Fitting a minibinder to protein-L-isoaspartate O-methyltransferase 1

A site that mixes oily and charged side chains poses a chemical problem: a binder must cover the oily patches without stranding any charge away from water or a partner. Such a site lies on the strands and loops of protein-L-isoaspartate O-methyltransferase 1, from the Terrabacteria group. Every structure and outcome here is computed, and nothing has been measured.

The target sequence, possibly one domain of the protein: MTQEEATAIAWEAIEQAGGTRSIYRNPRQAFSAHSRRMIDVGEHKVEIRYGEISTPAVATVNGWVFEIHDEDIELLIRPPKPRN

The starting binder, 86 residues long: GSYVSPDDYEVSLFRDDGNLIVVIRAGDEVFEFSGPSEDELSVRHYDDYDEVAAEYPGELDVEDLDDSEFDAAVAAVRAVRRYDRQ

The binder meets the target mainly through its second helix, helped by nearby loops. Each trial makes swaps in the current lead, initially the starting binder, and is compared with it.

Trial 1 changes serine 42 to threonine in a strand and aspartate 61 to serine in a loop. Neither original residue steadily touches the target. Is the predicted binder stronger, weaker or unchanged?

Result: Stronger, and it becomes the current lead. Ser61 and the binder's Glu59 now rest against target Pro80, and binder Arg78 hydrogen-bonds to the backbone of target Pro56. Binder Glu63 loses a hydrogen bond, and Val74 leaves target Leu76. Shedding a charge may help the loop settle on the proline, though neither swap is tested alone.

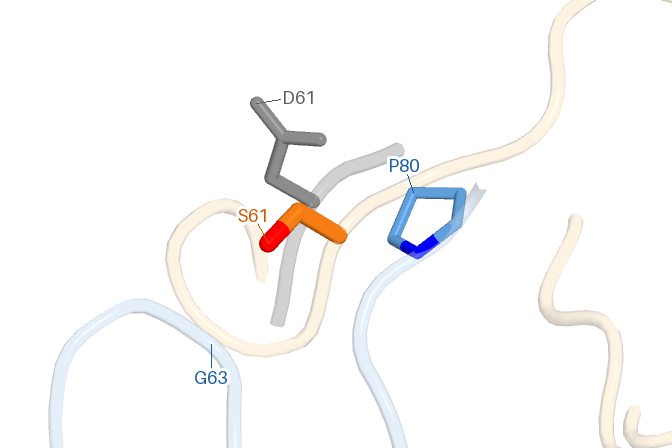
Aspartate 61 to serine near target Gly63 and Pro80, with the old side chain gray, the new one orange and target residues blue. Throughout, dashed lines are the polar contacts of just the one model drawn; the description keeps to bonds found in a majority of the models.

Trial 2 changes tyrosine 9 to phenylalanine in a loop and tyrosine 46 to arginine in a strand. Neither tyrosine has a lasting target contact. Should this pair be avoided?

Result: Not necessarily; predicted binding is about the same, and the current lead stays. Phe9 grazes target Leu76, Arg46 finds no partner, and binder Arg81 gains a hydrogen bond to the backbone of target Leu75. These additions apparently count for little.

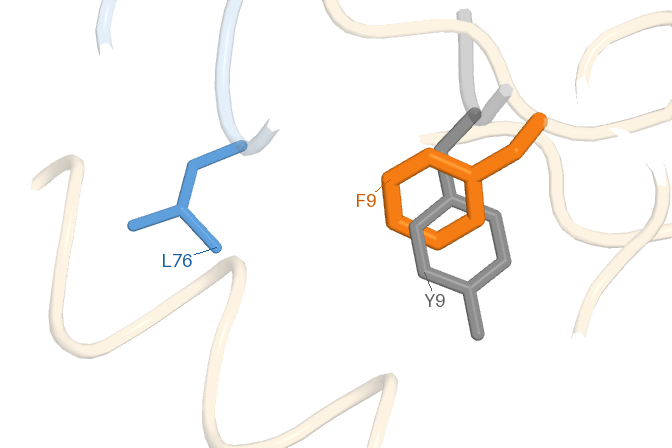
Tyrosine 9 to phenylalanine, with target Leu76.

Trial 3 changes valine 77 to isoleucine and arginine 81 to valine in the second helix. Val77 lies against target Leu76 and Ile77, while Arg81 forms salt bridges with target Glu67 and Glu74. How would this variant fare?

Result: Likely far worse than the current lead. The new isoleucine keeps only Leu76, and Val81 reaches nothing. A short, neutral side chain cannot pair with the glutamates, which probably explains much of the loss, although the altered packing may contribute.

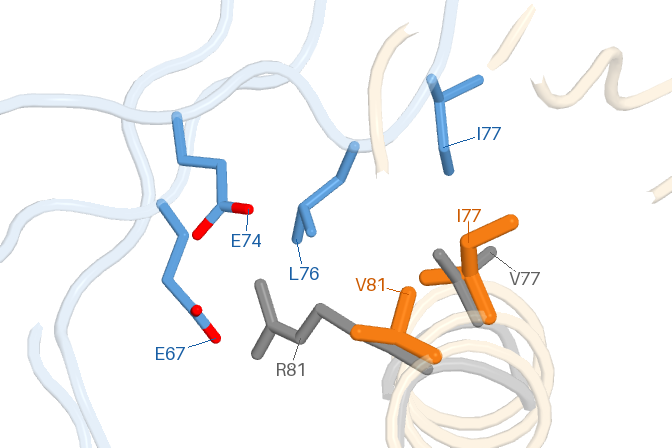
Valine 77 to isoleucine and arginine 81 to valine, with target Glu67, Glu74, Leu76 and Ile77.

Trial 4 changes serine 61 to isoleucine and phenylalanine 70 to glutamate. Ser61 touches target Pro80, and Phe70, in the second helix, nestles against target Arg49, Val58 and Val65. Is this favourable or unfavourable for binding?

Result: Strongly unfavourable in the prediction, which finds no reliable placement for the binder. Pressing a carboxylate against valines would cost it its surrounding water, making Glu70 the likelier cause, though Ile61 is not cleared.

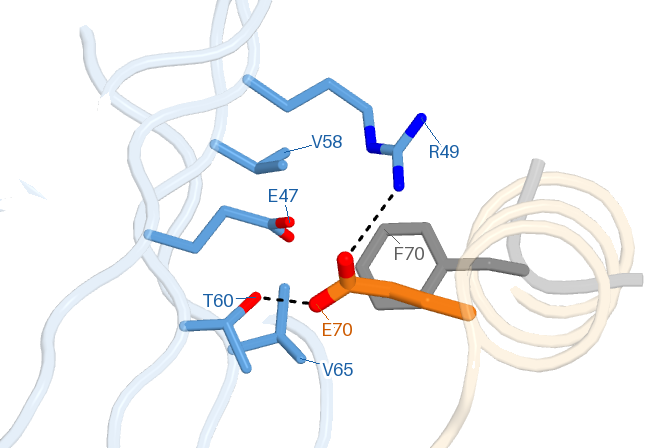
Phenylalanine 70 to glutamate, with target Glu47, Arg49, Val58, Thr60 and Val65.

Trial 5 changes valine 23 to isoleucine in a strand and glutamate 55 to arginine in the first helix. Neither position is in steady contact with the target. Does this damage the interface?

Result: No, it likely benefits binding, and the variant becomes the current lead. The new side chains also stay clear of the target, so contacts do not explain the gain.

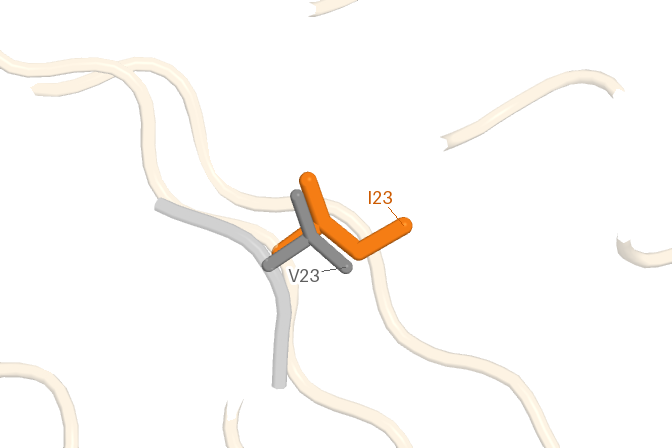
Valine 23 to isoleucine, with no target residue near enough to draw.

Trial 6 changes glutamate 63 to aspartate and arginine 78 to glycine. Glu63 lies on the target's Asn62 and Gly63. Arg78, in the second helix, bonds to the backbone of target Pro56 and pairs with target Glu67. Does the variant bind less well?

Result: Yes, it is predicted to bind far less well. Asp63 hydrogen-bonds to the backbone of target Gly63, and binder Arg81 picks up target Leu76, but Gly78 touches nothing. Losing the arginine is the plausible cause, and glycine may also loosen the helix.

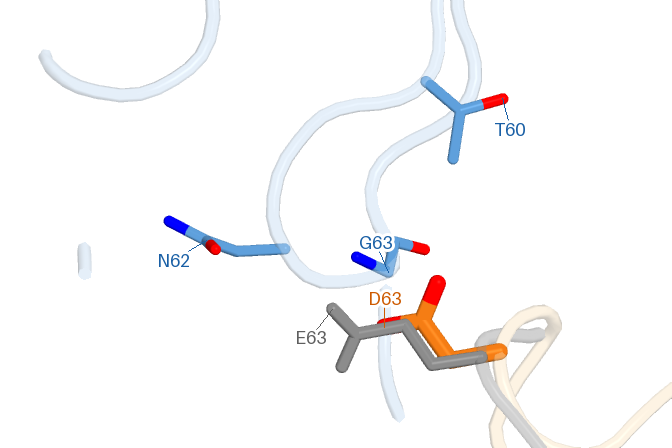
Glutamate 63 to aspartate, with target Thr60, Asn62 and Gly63.

Trial 7 changes aspartate 8 to asparagine and glutamate 59 to alanine, both in loops. Asp8 forms a salt bridge with the target's Arg78, and Glu59 leans on target Pro80. Should we expect a stronger binder, a weaker one or no change?

Result: A weaker binder is predicted. Asn8 touches target Leu75 but has no charge for the salt bridge, and Ala59 falls short of the proline. Either loss could be responsible.

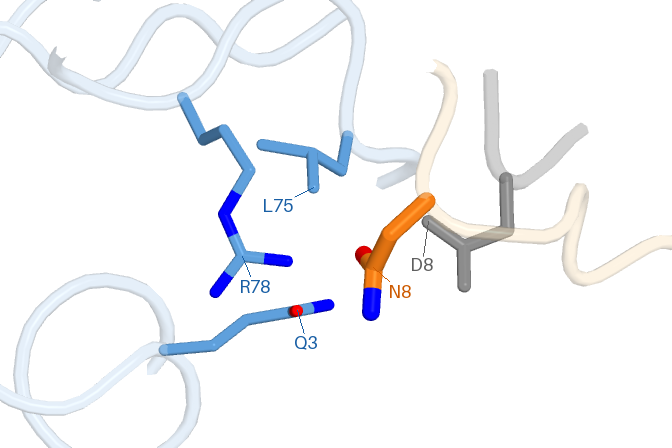
Aspartate 8 to asparagine, with target Gln3, Leu75 and Arg78.

Trial 8 changes aspartate 8 to glutamate and phenylalanine 70 to lysine. Asp8 pairs with target Arg78, while Phe70 covers target Arg49, Val58 and Val65. Are these swaps best avoided?

Result: Yes, predicted binding drops. Glu8 preserves the salt bridge. Lys70 still touches Arg49 and pairs with target Glu47, but leaves the valines and nears the positive target Arg36. Binder Asp67 also approaches the like-charged Glu47, and binder Val62 loses target Gly63. The new ion pair seems poor compensation for lost packing and added repulsion.

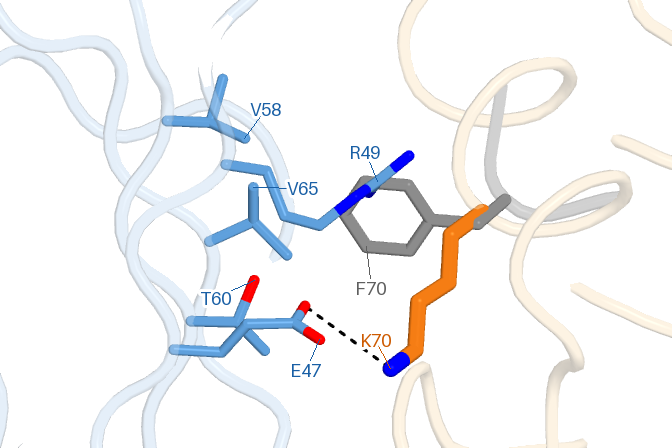
Phenylalanine 70 to lysine, with target Glu47, Arg49, Val58, Thr60 and Val65.

Trial 9 changes leucine 60 to methionine and arginine 78 to lysine. Leu60, in a loop, just brushes target Pro80, while Arg78 engages target Glu67 and the Pro56 backbone. Were the binder to carry both, how would it compare with the current lead?

Result: Likely far worse. Met60 still brushes the proline, and Lys78 keeps the salt bridge but loses the backbone bond. Binder Glu63 and Val74 regain the contacts lost in trial 1, to no avail. Charge alone may be insufficient: arginine's broad guanidinium group can span partners that lysine's amine cannot. Met60 could share the blame.

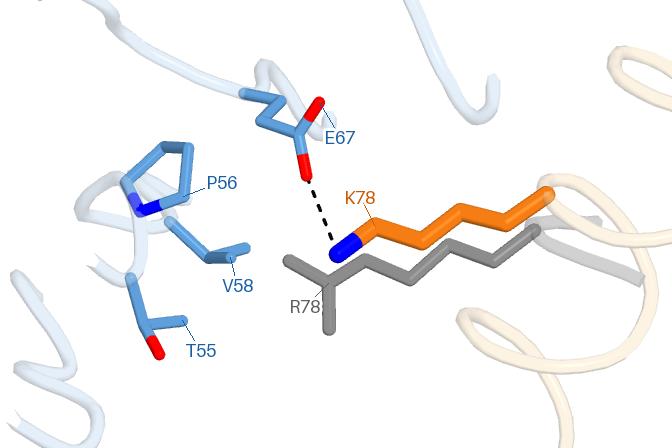
Arginine 78 to lysine, with target Thr55, Pro56, Val58 and Glu67.

Trial 10 changes glutamate 59 to isoleucine and glutamate 63 to leucine. These loop residues rest on target Pro80 and on target Asn62 and Gly63, respectively. Is the pair favourable or unfavourable?

Result: Favourable for predicted binding, and the variant becomes the current lead. Ile59 and Leu63 touch the same partners as before. Neither glutamate had a salt bridge, so hydrocarbon side chains probably supply the packing without the cost of partly burying a charge. Their separate contributions are unknown.

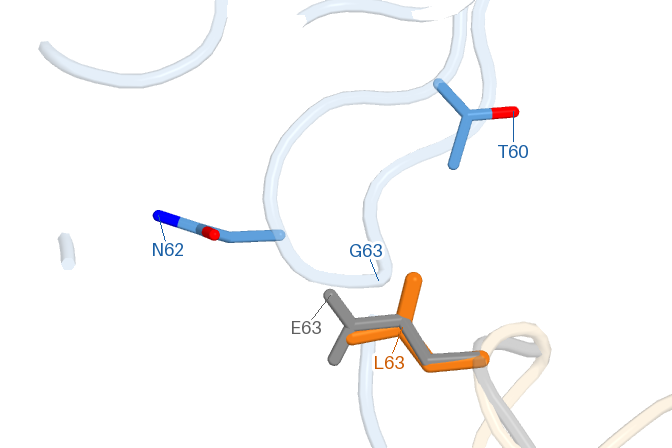
Glutamate 63 to leucine, with target Thr60, Asn62 and Gly63.

Trial 11 changes phenylalanine 70 to tryptophan and arginine 78 to phenylalanine. Phe70 sits on target Arg49, Val58 and Val65, and Arg78 holds target Pro56 and Glu67. Can you tell whether the interface is harmed?

Result: Yes, binding likely suffers badly, and no dependable complex emerges. Tryptophan may be too bulky, while Phe78 can offer neither a salt bridge nor a side-chain hydrogen bond. Either swap might suffice.

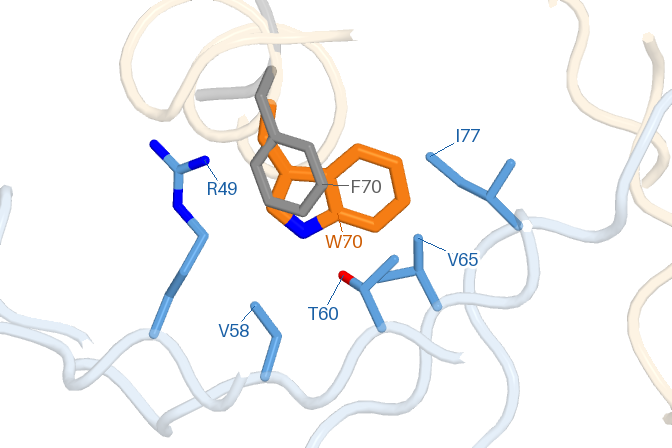
Phenylalanine 70 to tryptophan, laid onto the earlier design's pose, with target Arg49, Val58, Thr60, Val65 and Ile77.

Trial 12 changes aspartate 71 to serine and arginine 85 to leucine in the second helix. They form salt bridges with target Arg49 and Glu74, respectively. Does this variant bind less well than the current lead?

Result: Yes, less well in the prediction. Neither replacement holds a contact, although binder Arg81 adds a backbone hydrogen bond to target Leu75 and packing on Leu76. The lost charge pairs apparently outweigh these gains.

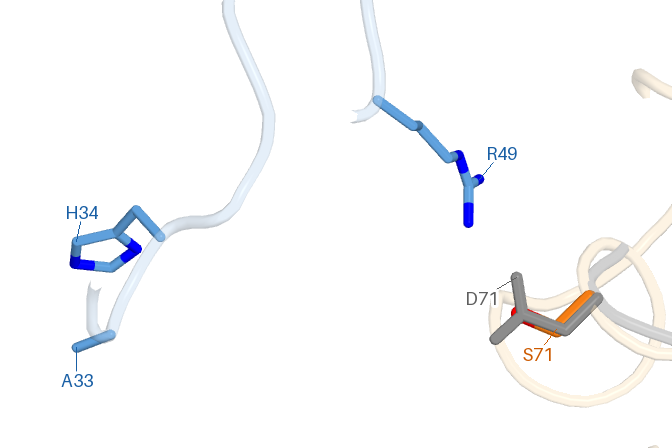
Aspartate 71 to serine, with target Ala33, His34 and Arg49.

Trial 13 changes aspartate 67 to glutamate and phenylalanine 70 to valine. Asp67, in the second helix, pairs with target Arg36 and Arg49 and hydrogen-bonds to the latter through backbone. Phe70 covers that same Arg49 and target Val58 and Val65. Which bin fits: stronger, weaker or no change?

Result: Much weaker in the prediction, with the binder's position left uncertain. Glutamate's extra methylene may misplace the charge, and valine probably covers too little of the patch.

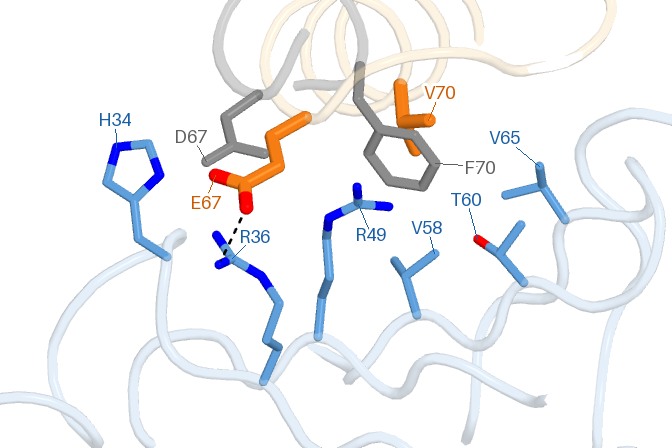
Aspartate 67 to glutamate and phenylalanine 70 to valine, with target His34, Arg36, Arg49, Val58, Thr60 and Val65.

Trial 14 changes aspartate 67 to glutamate and alanine 73 to glycine. Asp67 bridges target Arg36 and Arg49, while Ala73, on the same helix, lightly touches target Ile77. Should this combination be avoided?

Result: Yes, predicted binding drops sharply, again without a trustworthy placement. Phe70 is intact this time, which strengthens the suspicion that position 67 needs the shorter acid. Glycine could also destabilize the helix, so the case is not closed.

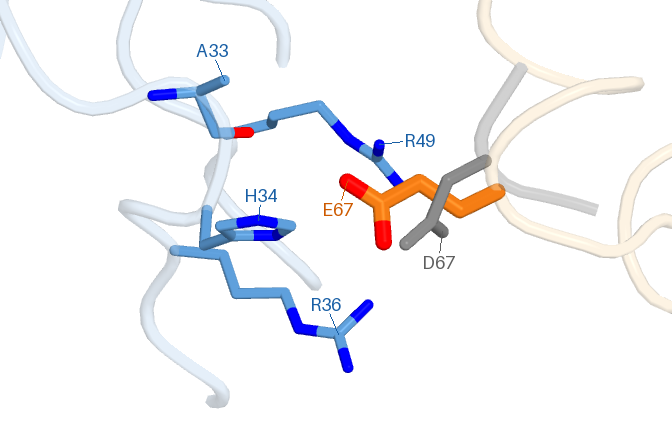
Aspartate 67 to glutamate, with target Ala33, His34, Arg36 and Arg49.

Trial 15 changes valine 4 to leucine and alanine 73 to valine. Val4, in a loop, skims target Ile73, Glu74 and Leu75, and Ala73 skims target Ile77. How would the binder fare with these?

Result: Likely far worse than the current lead. Leu4 has no steady contact, and Val73 still only grazes Ile77. Such small contact changes hardly explain the drop, though valine's poor fit to helices may play a part.

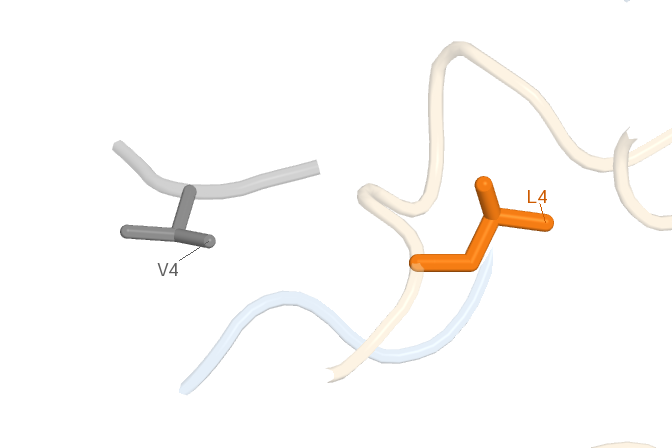
Valine 4 to leucine, with the old binder laid onto the new pose and no target residue near enough to draw.

Trial 16 changes isoleucine 59 to methionine and aspartate 71 to serine. Ile59 rests on target Pro80, and Asp71 pairs with target Arg49. Is the effect favourable or unfavourable?

Result: Strongly unfavourable for predicted binding. Met59 stays on the proline, while Ser71 again loses the salt bridge. That loss is shared with trial 12 and probably hurts in both, but the contacts do not explain why the drop is larger here.

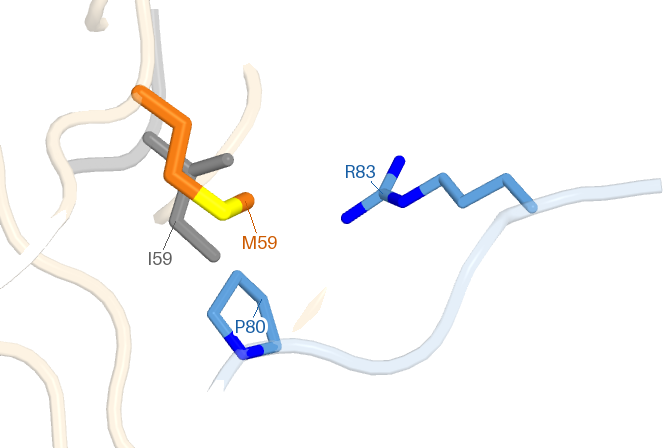
Isoleucine 59 to methionine, with target Pro80 and Arg83.

The best design overall comes from trial 10 and is predicted to bind far better than the start, with a confidently modelled interface. It carries serine 42 to threonine, aspartate 61 to serine, valine 23 to isoleucine, glutamate 55 to arginine, glutamate 59 to isoleucine and glutamate 63 to leucine.

Its sequence: GSYVSPDDYEVSLFRDDGNLIVIIRAGDEVFEFSGPSEDELTVRHYDDYDEVAARYPGILSVLDLDDSEFDAAVAAVRAVRRYDRQ

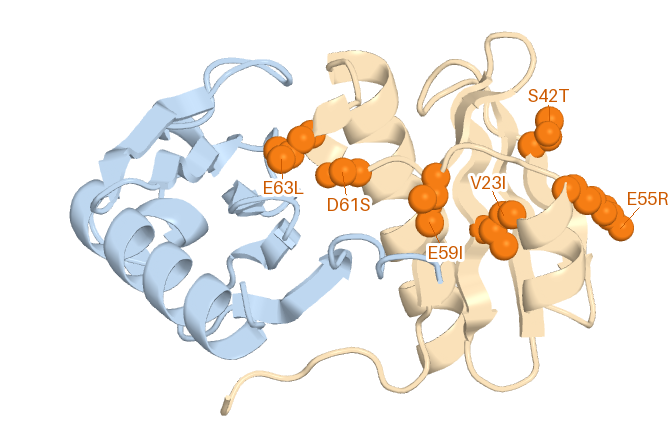
The whole final complex, with the target pale blue, the binder pale orange and side chains that differ from the start as orange spheres.

For this target, the predictions favor a helix with an acidic end, a hydrophobic middle and a basic end. Binder Asp67 and Asp71 meet target Arg49, with Asp67 also reaching Arg36. Binder Phe70 covers target Val58 and Val65, and binder Val77 lies on target Leu76 and Ile77. Binder Arg78, Arg81 and Arg85 answer target Glu67 and Glu74, with Arg78 also bonding to the Pro56 backbone. In the adjoining loop, the predictions favor nonpolar side chains: Ile59 on target Pro80, Leu63 on target Asn62 and Gly63, and the original Val62 on target Gly63, Val65 and Ile77.

Because the swaps come in pairs, the cautions about single binder positions are inferences. The predictions argue against charging or resizing Phe70, removing the helix's paired charges, or replacing Ala73 with glycine or valine. Even swaps that keep the charge, glutamate at 67 or lysine at 78, appear only in much poorer designs, suggesting that this site needs the right length and shape as well as the right sign.